Engineer: The target is a DUF721 domain-containing protein from Porphyromonas. Its site is mostly helical, mixing charged and hydrophobic side chains.

Target sequence: MKRRYTSDKIDKVLQDATEEVSLLSAVKRYSDVYEAWLLSPLSQGLTESVEISFEGDDTILIICKSSVVWHRLNLSKESLRELFDETMREHGIKKIELKRV

Starting antibody Fv, numbered sequentially along each chain: VH: EVQLQESGPGLVQPSQSLSITCTVSGFTSSFADFHWVRQSPGKGLEWLGVIRYDGSTSYNAAFISRLSISKDNSKSQVFFKMNSLQTNDTAIYFCVRESLASQGLAYWGQGTLVTVSA VL: DVLMTQTPLSLPVSLGDQASISCRSSQTSPTFLGLSRLEWYLQKPGQSPKLLIYKAALRASGVPDRFSGSGSGTDFTLKISRVEAADLGVYYCFQRQDNTFTFGGGTKLEIK

Backbone model:
Amino acid sequence: MKRRYTSDKIDKVLQDATEEVSLLSAVKRYSDVYEAWLLSPLSQGLTESVEISFEGDDTILIICKSSVVWHRLNLSKESLRELFDETMREHGIKKIELKRV
Amino acid sequence: EVQLQESGPGLVQPSQSLSITCTVSGFTSSFADFHWVRQSPGKGLEWLGVIRYDGSTSYNAAFISRLSISKDNSKSQVFFKMNSLQTNDTAIYFCVRESLASQGLAYWGQGTLVTVSA
Amino acid sequence: DVLMTQTPLSLPVSLGDQASISCRSSQTSPTFLGLSRLEWYLQKPGQSPKLLIYKAALRASGVPDRFSGSGSGTDFTLKISRVEAADLGVYYCFQRQDNTFTFGGGTKLEIK
């Protein structure tokens, strides 16, 4: 059975989610970081090869699906730091980690 | 902290060109996009155009025939040029930097008033 | 060409009242992760505009939780649950289309 939401019901669900501070903070953090990555030149050609995730409250994880991608981004560490500097300050994030699968 | 300061001519005569320089200081980034926005009593806020990190531009269709945005990354400056001014172009002109935290138009200059007197 | 229509043009309130401001777009707002690319700005007298809400419903950093945004498609609403003196000014909605960006005409929130 499908549930249909009207505009008013959608507004109520969103306001209920905003009262759940930790859940909304996680959604906001992911949206901010992931969009910054996608709009950057560093993601060109890599959108399906990289996953953005988090470790705890203070770390952005950049999960690379191959060693080639990992090495490319490792050479660009300073640019990654520059790209994420503002999102890191906004969200209390302290470091960026590159991981291989 | 990112700071933006516009420098413009103040007074311009009709049919002349307007040039404004936006100087960017503080935490600068090579990934930043910059917008120009103006504000007039009759129309409120109007978006004029954007120059992206890679130098590409997009303009409001109403201004595209007479508007040019450029930048000099080595000087941390963004330039606004608009030709063929009329009295209804009297407005406060803002230089605006996008948030790199994906939170919209986050950094605004104080704006510079441009008066086009007949 | 996107047209952004805000209503009302002026909204007189008493302090402590709830306020509601509407924004309607002539074109469906693009989305990111299901969130409409629609923003709300407040401009206080003598100041530059300040972001309140982005992606229709996300509060910008430092914005009190009495501000909430909602809506999708072409119809969007900003609500202020308890108006304070610091909330007075002109509110603008702002839509991001691919390469085109458009402000609404503004809504002045003022004391009765």

Analyst: The structures and binding outcomes here are predictions, with no measurements behind them. Each variant is built on and compared with the reference, the best design so far.

Engineer: Should I expect light-chain p.Phe32Asp to boost binding?

Analyst: No, expect a decline. In CDR-L1, the phenylalanine rests against target Tyr34, Glu35 and Leu38. With aspartate, the antibody docks differently and this position meets target Leu39. Repulsion from target Glu35 may contribute.

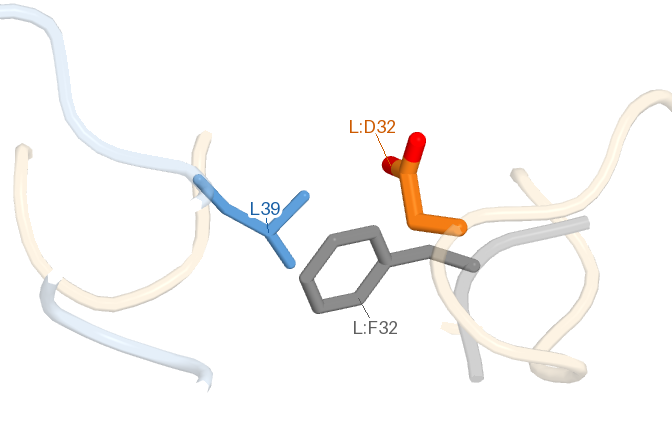
Light-chain p.Phe32Asp near target Leu39, with the old binder overlaid on the new pose, the old side chain gray, the new one orange and the target blue. In every panel, a dashed line is a polar contact in that particular model; a bond that most other predictions lack is treated as absent in the text.

Engineer: Rate heavy-chain p.Phe31Tyr plus p.Arg97His as positive, negative or null for affinity.

Analyst: Negative, the prediction says. The CDR-H1 phenylalanine nestles among target Pro41, Ser79, Glu82 and Leu83, whereas tyrosine keeps only Pro41 and Leu83. In CDR-H3, histidine loses arginine's salt bridge to target Glu86. Either swap could be responsible.

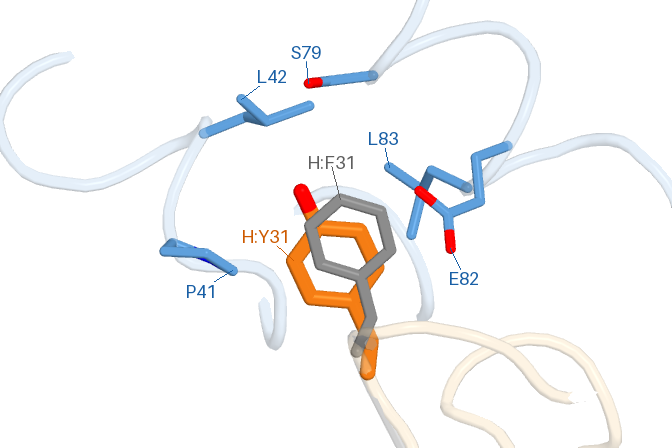
Heavy-chain p.Phe31Tyr near target Pro41, Ser79, Glu82 and Leu83.

Engineer: After heavy-chain p.Ala106Lys, does binding go down?

Analyst: No, predicted binding goes up instead. This CDR-H3 alanine has no lasting contact, while the long, positive lysine forms a salt bridge with target Glu90, the likely source of the gain. This variant becomes the reference.

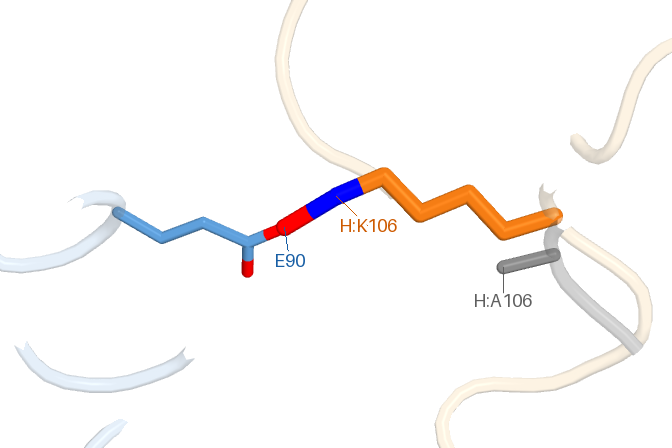
Heavy-chain p.Ala106Lys beside target Glu90.

Engineer: Is light-chain p.Leu33Ser harmful or helpful?

Analyst: Very harmful, by the prediction. The CDR-L1 leucine lies against target Tyr30 and Ser31. Small, polar serine probably cannot replace that packing, though the variant has no reliable docking arrangement to inspect.

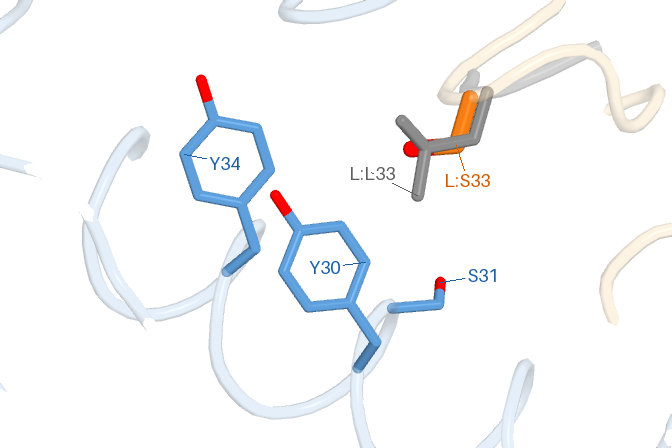
Light-chain p.Leu33Ser, overlaid on the earlier pose, near target Tyr30, Ser31 and Tyr34.

Engineer: Does heavy-chain p.Tyr107His with light-chain p.Phe32Asn leave binding intact?

Analyst: No, it severely impairs predicted binding. Heavy-chain position 107 only grazes target Glu86 either way. The asparagine hydrogen-bonds to target Glu35 but gives up Tyr34 and Leu38, and light-chain Leu58 leaves target Lys28. New CDR-H3 hydrogen bonds to target Glu86 and Thr87 apparently cannot offset the lost packing.

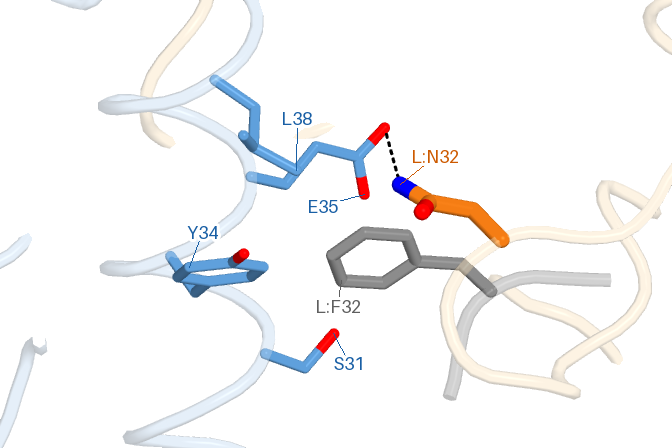
Light-chain p.Phe32Asn near target Tyr34, Glu35 and Leu38.

Engineer: Does the antibody bind better with heavy-chain p.Ser58Ala and light-chain p.Ala57Ser?

Analyst: No, it is predicted to bind far worse. The original CDR-H2 serine has no stable target contact, and the CDR-L2 alanine merely brushes target Leu24. The variant cannot be placed with confidence, and these sparse contacts do not explain why.

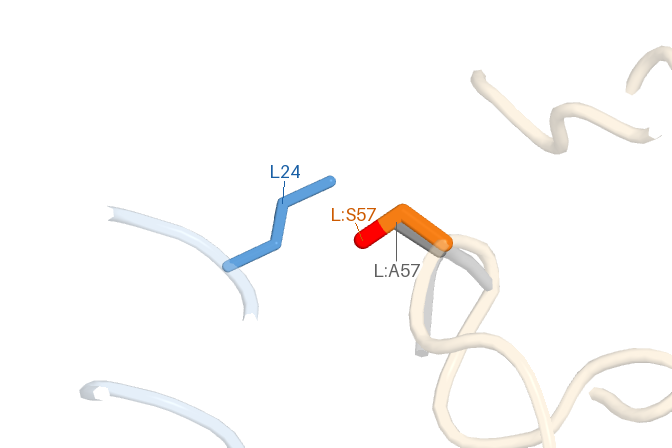
Light-chain p.Ala57Ser, overlaid on the earlier pose, beside target Leu24.

Engineer: Should I expect a boost from heavy-chain p.Ser29Gly with light-chain p.Tyr54Leu?

Analyst: No, expect a steep decline. The CDR-H1 serine only skims target Glu82, but the framework tyrosine leans on target Lys28 and hydrogen-bonds to Asp32. Leucine cannot make that bond, and glycine may loosen its loop. No dependable pose emerges, and neither swap can be singled out.

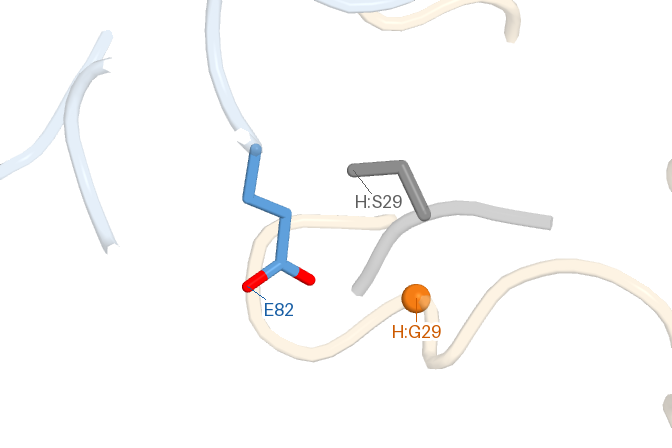
Heavy-chain p.Ser29Gly beside target Glu82.

Engineer: Rate heavy-chain p.Arg97Tyr plus p.Leu100Phe: positive, negative or null?

Analyst: Null, most likely, for predicted affinity. Tyrosine forfeits the salt bridge to target Glu86, although heavy-chain Ser99 gains a hydrogen bond there. Where leucine hardly reaches target Ala36 and Leu83, phenylalanine presses against them, along with Leu39 and Ser40. Gains and losses may cancel, and the reference stays.

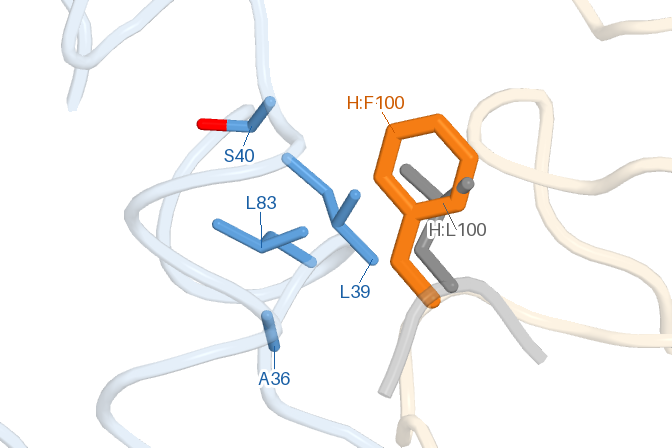
Heavy-chain p.Leu100Phe among target Ala36, Leu39, Ser40 and Leu83.

Engineer: After heavy-chain p.Ser102Asn and light-chain p.Phe32Trp, does binding go down?

Analyst: Yes, predicted binding drops sharply. The CDR-H3 swap trades a faint contact with target Glu35 for one with Asp32. Tryptophan keeps phenylalanine's partners, but light-chain Leu33 loses target Tyr30 and light-chain Leu58 loses target Lys28. The larger ring may unsettle the fit, though asparagine could also contribute.

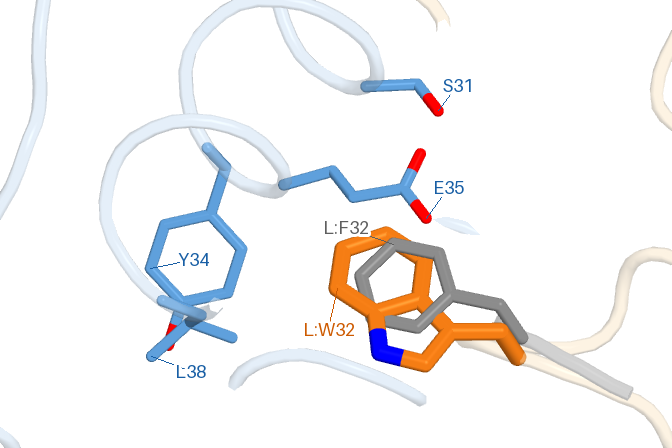
Light-chain p.Phe32Trp near target Tyr34, Glu35 and Leu38.

Engineer: Is heavy-chain p.Gln103Asn with light-chain p.Leu58Phe harmful or helpful?

Analyst: Helpful, as modelled. The shorter asparagine loses glutamine's hydrogen bond to target Asp32 and only brushes Glu35 and Leu39. In CDR-L2, phenylalanine extends leucine's contact with target Lys28 to Val27 and Ser31, plausibly because a broad ring covers more helix. Heavy-chain Ala101 also meets target Glu90. Both swaps enter the reference.

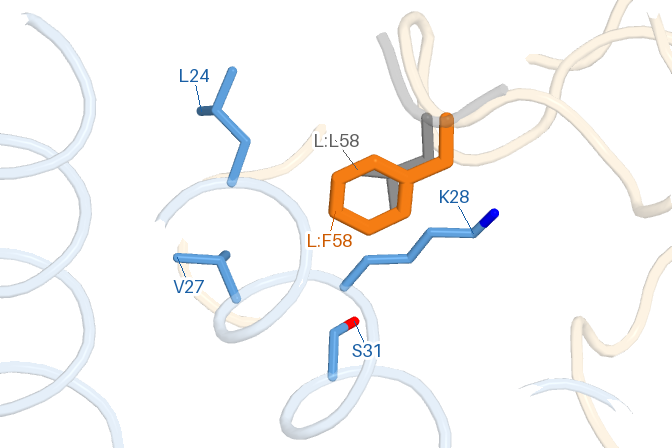
Light-chain p.Leu58Phe near target Leu24, Val27, Lys28 and Ser31.

Engineer: Does heavy-chain p.Tyr53Met leave binding intact?

Analyst: No, it impairs computed binding. Either side chain at this CDR-H2 position touches target Pro41, but a flat ring may suit proline better than flexible methionine does. Light-chain Phe58 also loses its contact with target Ser31.

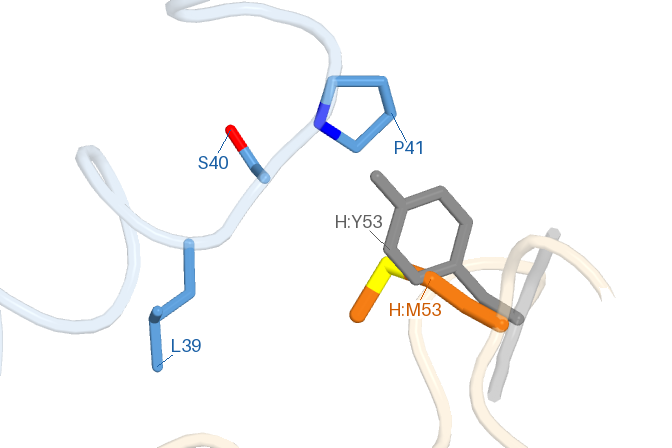
Heavy-chain p.Tyr53Met near target Leu39, Ser40 and Pro41.

Engineer: Does the antibody bind better with light-chain p.Phe32Pro and p.Ala57Leu?

Analyst: Yes, better in the prediction. Proline keeps target Leu38 but releases Ser31, Tyr34 and Glu35, while the new leucine just grazes target Leu24. Target Glu35 gains hydrogen bonds from light-chain Thr31 and the light-chain Leu33 backbone, losing its salt bridge with light-chain Arg37. Heavy-chain Ala101 leaves target Glu90. Proline may shape CDR-L1 for those new bonds, but its effect is not isolated. Both swaps join the reference.

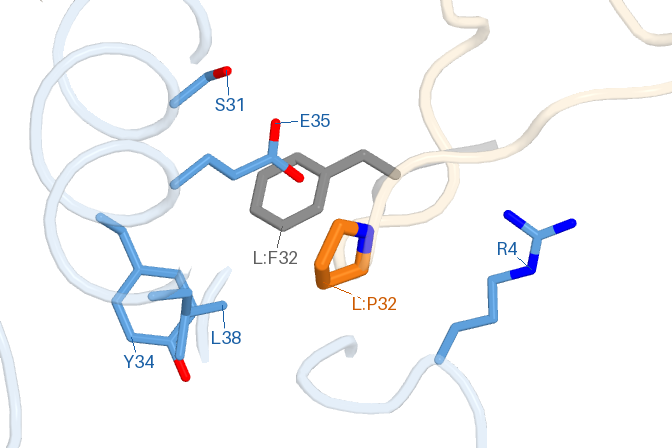
Light-chain p.Phe32Pro near target Ser31, Tyr34, Glu35 and Leu38.

Engineer: Should I expect heavy-chain p.Phe31Met with light-chain p.Lys55Arg to boost binding?

Analyst: No, expect a decline. Methionine keeps most of the ring's partners but misses target Ser79, and heavy-chain Ser30 loses a hydrogen bond to target Glu82. Arginine retains lysine's links to target Ser31 and Glu35 and adds a salt bridge to Asp32. Even with new heavy-chain hydrogen bonds to target Gln44 and Glu86, the polar gains seem insufficient.

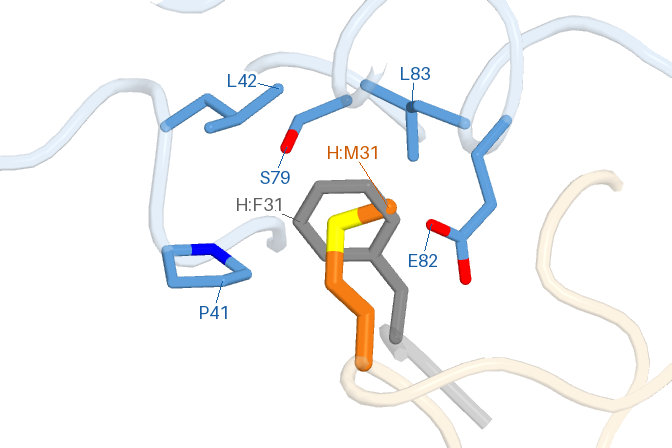
Heavy-chain p.Phe31Met among target Pro41, Leu42, Ser79, Glu82 and Leu83.

Engineer: Rate heavy-chain p.Thr28Leu with light-chain p.Gly34Arg as positive, negative or null.

Analyst: Strongly negative for predicted affinity. The threonine scarcely meets target Glu82, the glycine has no persistent contact, and the variant finds no convincing pose. Contacts leave this unexplained, though CDR-L1 may need glycine's small size or backbone freedom.

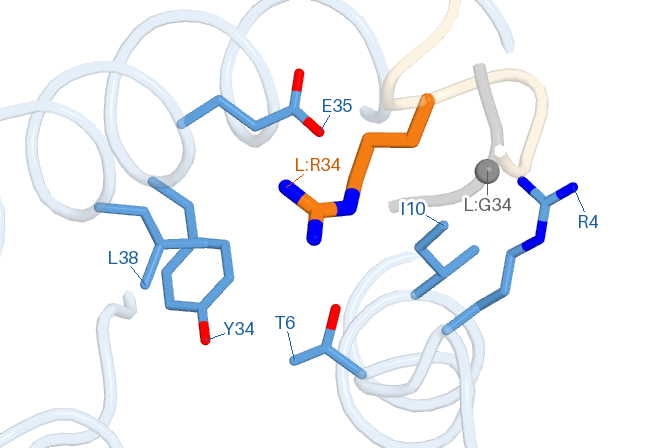
Light-chain p.Gly34Arg, overlaid on the earlier pose, near target Thr6, Ile10, Tyr34 and Leu38.

Engineer: After light-chain p.Phe58Gln, does binding go down?

Analyst: Yes, modelled binding falls a long way. The ring covers target Leu24, Val27, Lys28 and Ser31. With glutamine, the antibody sits differently and this position only skims target Lys28, Asp32 and Glu90, suggesting that the original patch needs a hydrophobic partner.

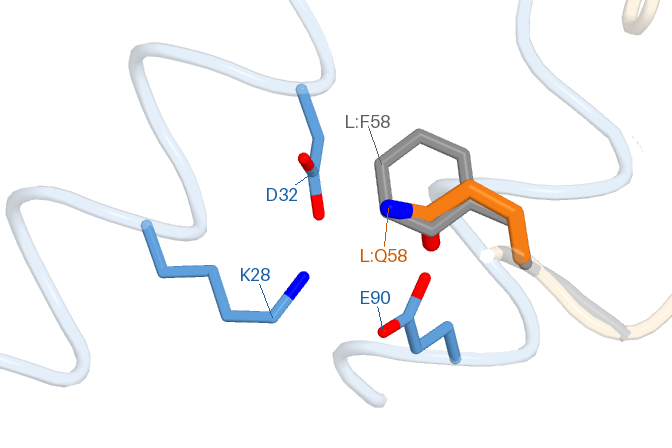
Light-chain p.Phe58Gln near target Lys28, Asp32 and Glu90, with the old binder overlaid on the new pose.

Engineer: Which design is best overall?

Analyst: The one carrying heavy-chain p.Gln103Asn and p.Ala106Lys with light-chain p.Phe32Pro, p.Ala57Leu and p.Leu58Phe. It is predicted to bind far better than the start, with a confidently modelled interface.

Final sequence: VH: EVQLQESGPGLVQPSQSLSITCTVSGFTSSFADFHWVRQSPGKGLEWLGVIRYDGSTSYNAAFISRLSISKDNSKSQVFFKMNSLQTNDTAIYFCVRESLASNGLKYWGQGTLVTVSA VL: DVLMTQTPLSLPVSLGDQASISCRSSQTSPTPLGLSRLEWYLQKPGQSPKLLIYKALFRASGVPDRFSGSGSGTDFTLKISRVEAADLGVYYCFQRQDNTFTFGGGTKLEIK

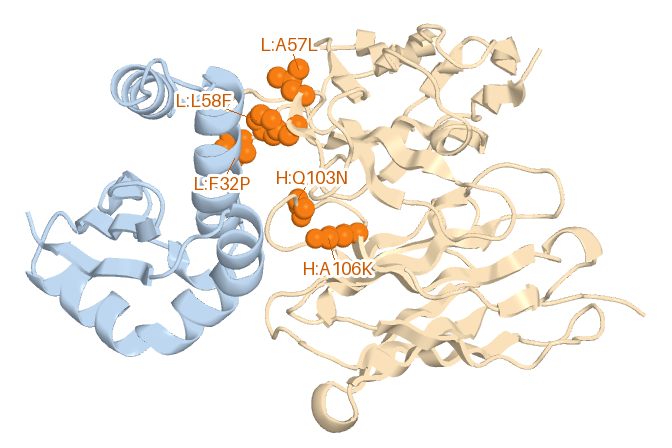
The final complex, target pale blue and antibody pale orange, with side chains that differ from the start as orange spheres.

Engineer: What does this target want from a binder?

Analyst: On the heavy chain, the predictions favor aromatic Phe31 and Tyr53 around target Pro41, and positive Lys106 facing target Glu90. Heavy-chain Arg97 pairs with target Glu86, though changes nearby may compensate for its loss, and heavy-chain Ser29 and Ser30 offer hydrogen bonds to target Glu82.

On the light chain, they favor hydrophobic Leu33 and Phe58 along the target helix, Tyr54 bonding to target Asp32, and Thr31 and Lys55 engaging target Glu35. Light-chain position 32 need not be aromatic, since proline does well alongside Leu57.

They argue against polar replacements at light-chain 33 and 58, an acid at light-chain 32, and methionine at heavy-chain 53. Paired swaps also suggest caution in replacing heavy-chain Phe31 or light-chain Gly34 and Tyr54. Extra hydrogen bonds alone do not guarantee better predicted binding, so preserve the packing that surrounds them.